# Fitting a nanobody to a fibronectin type III domain

How does a binder grip a surface where acidic side chains, exposed strand backbone and an aromatic ring lie side by side? Burying the ring is favorable, but polar groups stripped of water need new partners. This is the problem posed by our target, a fibronectin type III domain-containing protein from Bacteroidota.

Target sequence: MNVPGNNLGLSEVRVFGKGYGEKPSQVKGFDVNRQTDRRDVGFSWKPVKGAQGYNIRWGIAPDKLYQSWLLYEVDDHFMRNLDRDTKYYFTIEAFNENGISEKSEIVEVR

Starting nanobody: DVQLVESGGGVVQPGGSLRLSCVASGYTSSIFSMGWYRQAPGKEREKVAHIWSSGGANYADSAKGRFTISRDESKNTVYLQMNSLRPEDTAAYYCRAGTTDYNRRYWGQGTLVTVSS

All structures and binding effects here are computed, and none is an experimental measurement. Numbering runs sequentially along each chain rather than following an antibody scheme, and residues belong to the binder unless marked as the target's.

At the start, F32 in CDR1 rests against target G42, H77 and F78. W52 in CDR2 covers the neighboring strands, while R96 and R105 in CDR3 meet target aspartates.

## The aromatic center and its neighbors

What happens if we begin with F32Y and Y59E?

Result: The pair is predicted to be beneficial. Y32 keeps the phenylalanine's contacts and adds a hydrogen bond to the backbone of target H77, while H50 gains hydrogen bonds to target D31 and S44. E59 gives up a faint contact with target K46. The two effects cannot be separated, and both mutations carry forward.

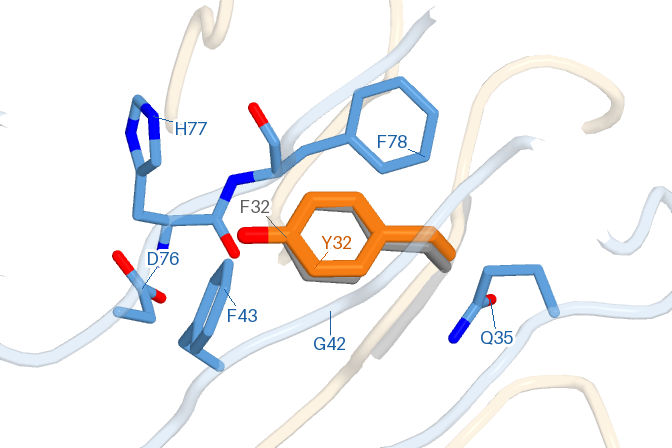
F32Y near target G42, H77 and F78, with the old side chain gray, the new one orange and target residues blue. Throughout, dashed lines are the polar contacts of just the one model drawn; a bond that most other predictions lack is treated as absent in the text.

Now suppose we make Y32N and T100L. What follows?

Result: The combination is predicted to be neutral. N32 leaves target G42 and H77 but hydrogen-bonds to target Q35. L100 reaches beyond target F78 to D40 and R80, and binder D101 forms a salt bridge with that arginine. Gains may offset losses, and neither mutation is kept.

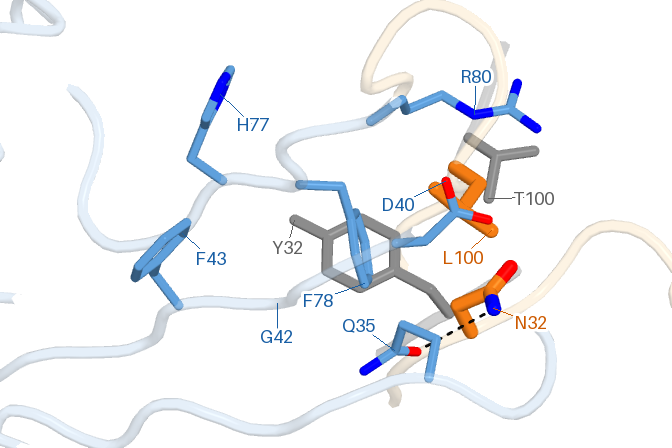
Y32N and T100L beside target Q35, D40, H77, F78 and R80.

How does the interface respond to W52T with R96Y?

Result: This variant is predicted to be strongly deleterious. W52 had spanned target D31, N33, G42, F43 and S44, and R96 had paired with target D75 and D76. The variant cannot be placed reliably, so we can only infer that losing the broad ring, the charge or both is costly.

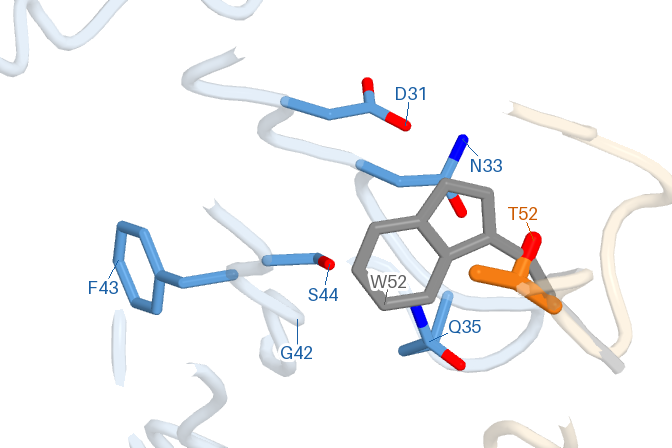
W52T laid onto the earlier design's pose, near target D31, N33 and S44.

What about T100L together with N103R, both in CDR3?

Result: These mutations are predicted to diminish binding sharply. L100 touches target F78 as threonine did. N103 had both touched that residue and hydrogen-bonded to its backbone, whereas R103 lies against target W69. A short amide may suit the strand better than a long cation.

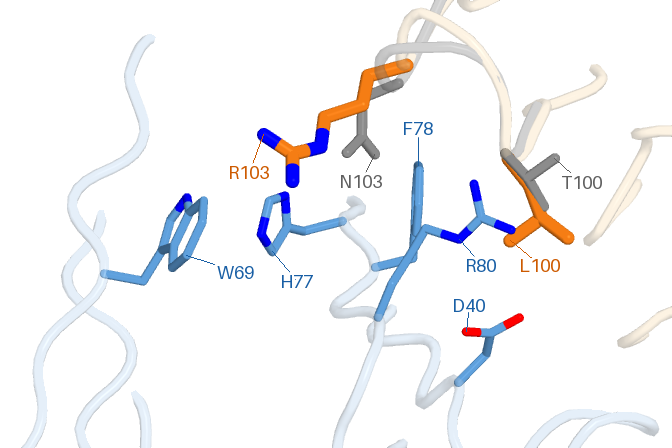
N103R and T100L with target W69, H77, F78 and R80.

And if we trade small hydroxyl side chains, with S54T and T100S?

Result: The exchange is predicted to be neutral. T54 retains the hydrogen bond to target N33 and reaches target Q35, which also bonds to binder S53. S100 stays on target F78 and adds a backbone hydrogen bond with target R80. The extra contacts bring no clear advantage, so the best design so far is unchanged.

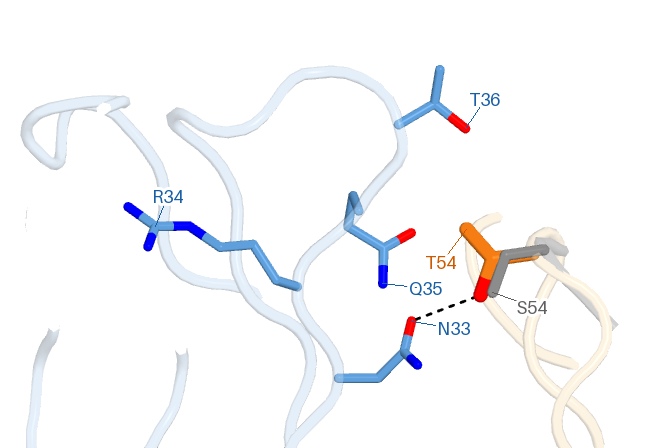
S54T beside target N33 and Q35.

What do you expect from Y32S with W52L?

Result: Binding is predicted to diminish greatly. S32 holds on to target F78 alone. L52 covers much the same area as tryptophan but cannot donate its hydrogen bond to target D31. Either loss could matter.

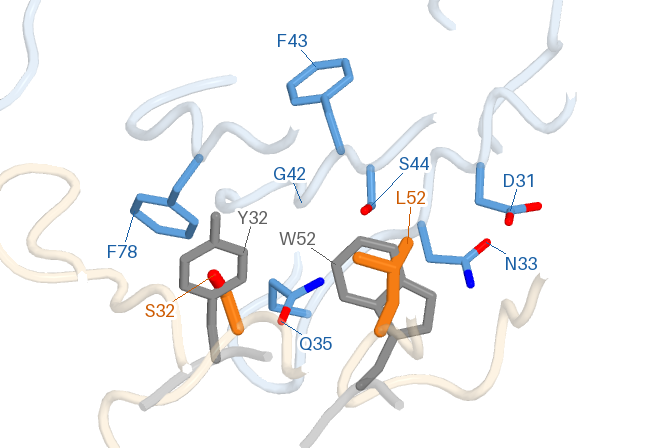
W52L and Y32S among target D31, G42, S44 and F78.

## CDR2, CDR3 and the target's aspartates

Where do G56Y and T100L take us?

Result: Together they are predicted to be highly deleterious. Glycine had no stable contact, whereas Y56 engages target D31 and N33, and L100 remains on target F78. The binder shifts, however, and Y32 loses target G42 and H77. The added bulk may disturb the original fit.

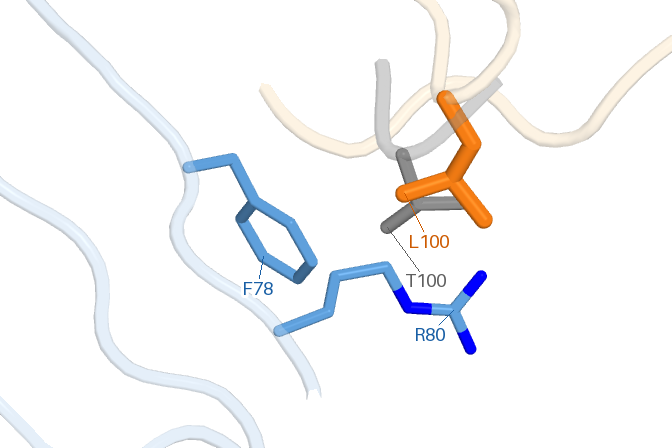
T100L next to target F78 and R80.

How do S54G and R105Y fare?

Result: They are predicted to diminish binding substantially. G54 loses the hydrogen bond to target N33. Y105 still touches target V74 and bonds to the backbone of target D76, but it cannot form arginine's salt bridge with that aspartate. Both polar losses plausibly contribute.

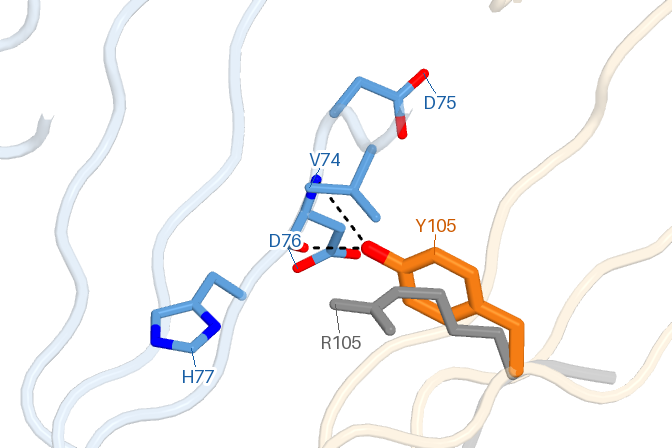
R105Y near target V74, D75 and D76.

What if W52F is paired with R105P?

Result: This pairing is predicted to be severely deleterious. F52 touches the same residues as tryptophan but lacks the ring NH that bonded to target D31. P105 abandons target V74 and D76, and proline may also constrain the loop.

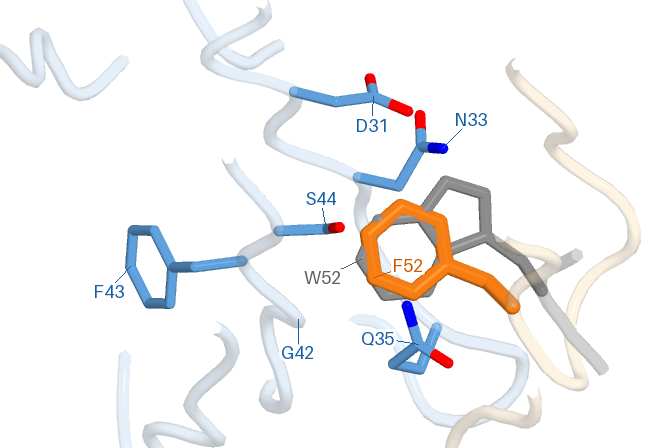
W52F against target D31, N33, G42, F43 and S44.

## CDR1 and the rim around CDR2

What does Y32L do on its own?

Result: The mutation is predicted to be strongly deleterious. Leucine keeps target F78 but loses target G42 and H77, and H50 loses its hydrogen bonds. The neutral Y32N variant lost these too, so they are not the whole explanation. Its new polar contacts or its accompanying T100L may have compensated.

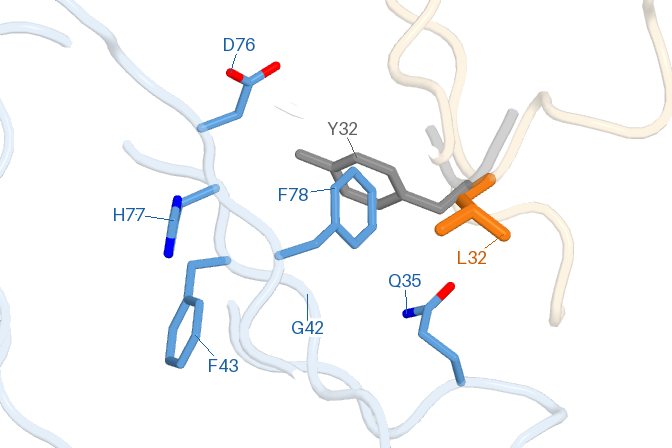
Y32L facing target G42, H77 and F78.

Does anything change when S54T comes with N58R?

Result: This variant is predicted to boost binding. T54 and S53 again engage target Q35. R58 lies against target D31 in place of asparagine's hydrogen bond, putting positive charge beside an acid. The earlier neutral pair containing S54T hints that arginine matters, though neither mutation is tested alone. Both join the best design so far.

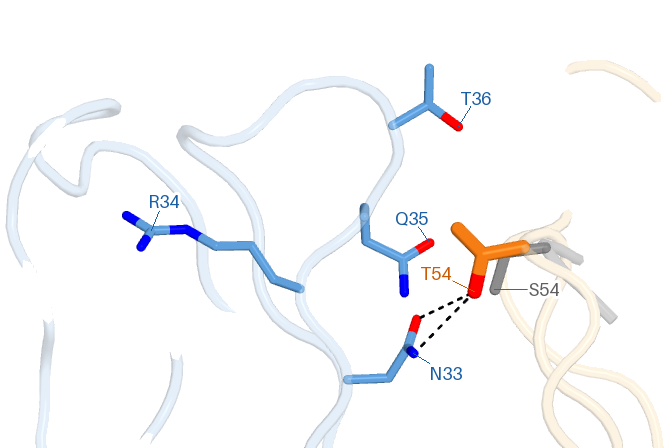
S54T alongside target N33, R34, Q35 and T36.

What happens when Y32F restores the original residue?

Result: The reversion is predicted to be deleterious. Both rings touch target G42, H77 and F78, and Y32 shows no hydrogen bond in the current best design. The hydroxyl appears useful, but these contacts do not explain why.

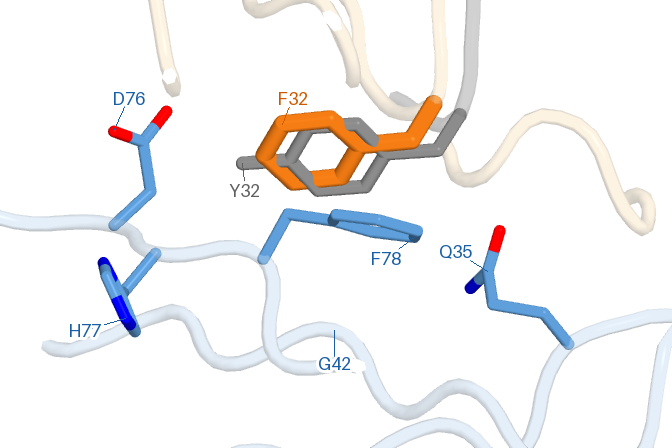
Y32F beside target G42, H77 and F78.

How would you judge S53G with R58Q?

Result: The pair is predicted to diminish binding. G53 loses the hydrogen bond to target Q35, and Q58 touches target G29 instead of D31. The missing hydroxyl, the missing charge or both could be responsible.

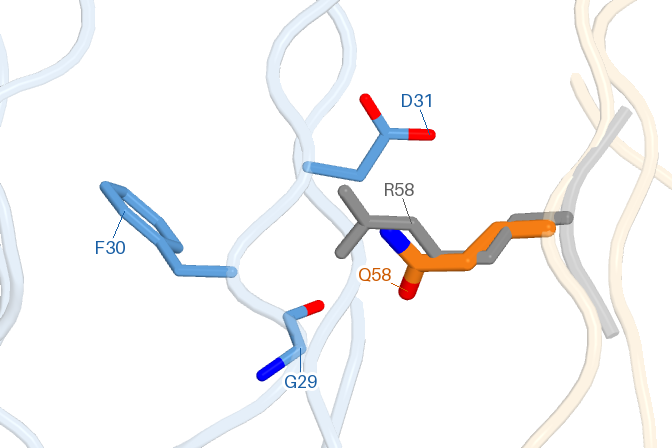
R58Q near target G29, F30 and D31.

And R58K with R105T?

Result: This variant is predicted to be deleterious. K58 preserves the charge and the contact with target D31, adding target G29. T105 only grazes target D76, where arginine made a salt bridge and a backbone hydrogen bond. That makes position 105 the likelier cause, although it is not isolated.

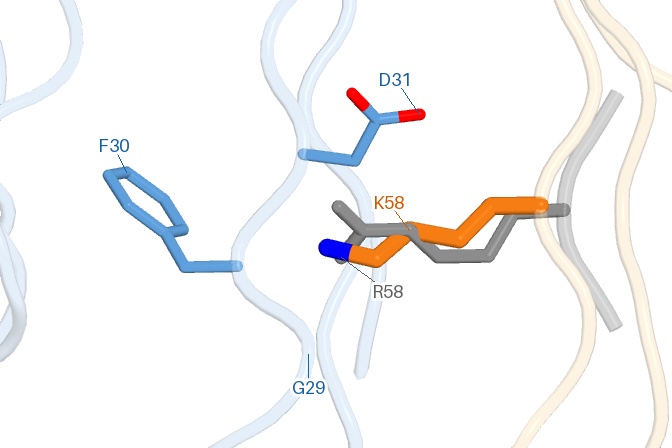
R58K with target G29, F30 and D31.

## The face around target S44

What is the effect of S33I alone?

Result: It is predicted to be beneficial. Serine made no lasting contact, and isoleucine just brushes target S44 and D76. Nearby, Y32 gains a hydrogen bond to the backbone of target F78, and N103 meets target H77. The branched side chain may work by settling its neighbors, and it is carried forward.

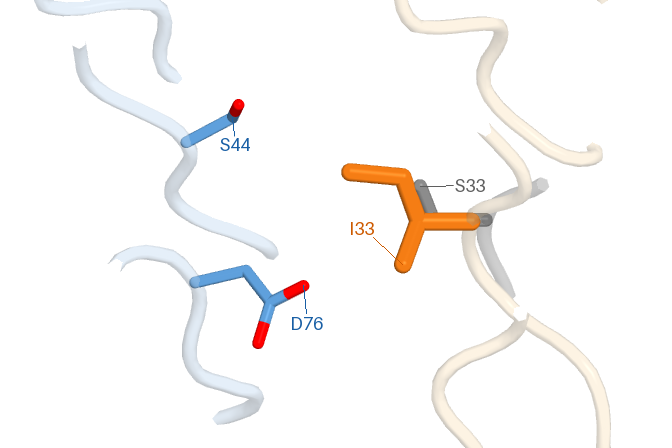
S33I near target S44 and D76.

What comes of W52L with R96K?

Result: Binding is predicted to diminish steeply. K96 maintains the salt bridges to target D75 and D76. L52 loses target F43 and S44 and the hydrogen bond to target D31, while T54 loses its bond to target N33. This points toward the missing tryptophan without clearing the lysine.

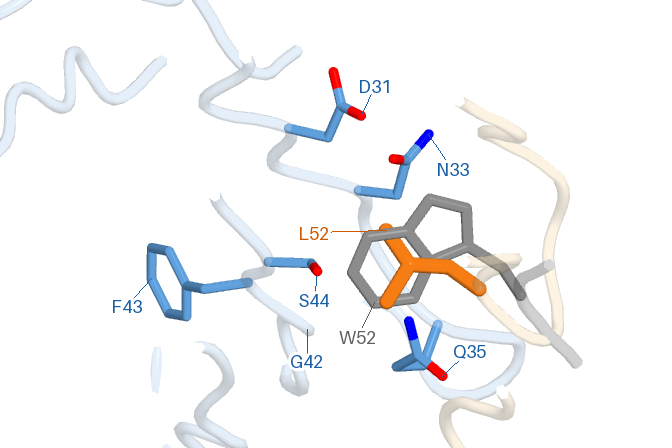
W52L among target D31, N33, F43 and S44.

## The whole interface

The best design overall carries F32Y, S33I, S54T, N58R and Y59E. It is predicted to bind far better than the starting nanobody, and its interface is modelled with confidence.

Final sequence: DVQLVESGGGVVQPGGSLRLSCVASGYTSSIYIMGWYRQAPGKEREKVAHIWSTGGAREADSAKGRFTISRDESKNTVYLQMNSLRPEDTAAYYCRAGTTDYNRRYWGQGTLVTVSS

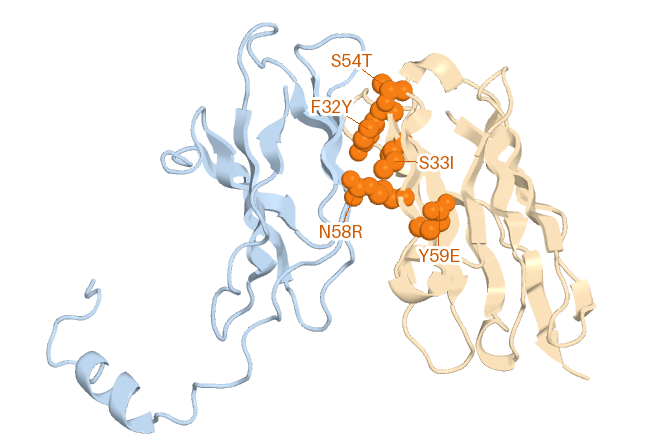
The final complex, with the target pale blue, the binder pale orange and the mutated side chains as orange spheres.

So what does this target want? At the center, the predictions favor aromatic side chains that also form hydrogen bonds: Y32 against target H77 and F78, and W52 across the strands by target D31. Isoleucine is preferred to serine at position 33.

Around that center, they favor positive charge facing the acids. In the final model, R58 pairs with target D31, K47 with target D75, R105 with target D76, and R96 with both D75 and D76 of the target. Y37, H50, S53, T54 and N103 add hydrogen bonds, though their individual worth is untested.

The predictions argue against leucine or phenylalanine at position 32. On the weaker evidence of paired mutations, they also discourage replacing W52, R96, N103 or R105, trimming position 53 or 54 to glycine, and adding bulk at G56.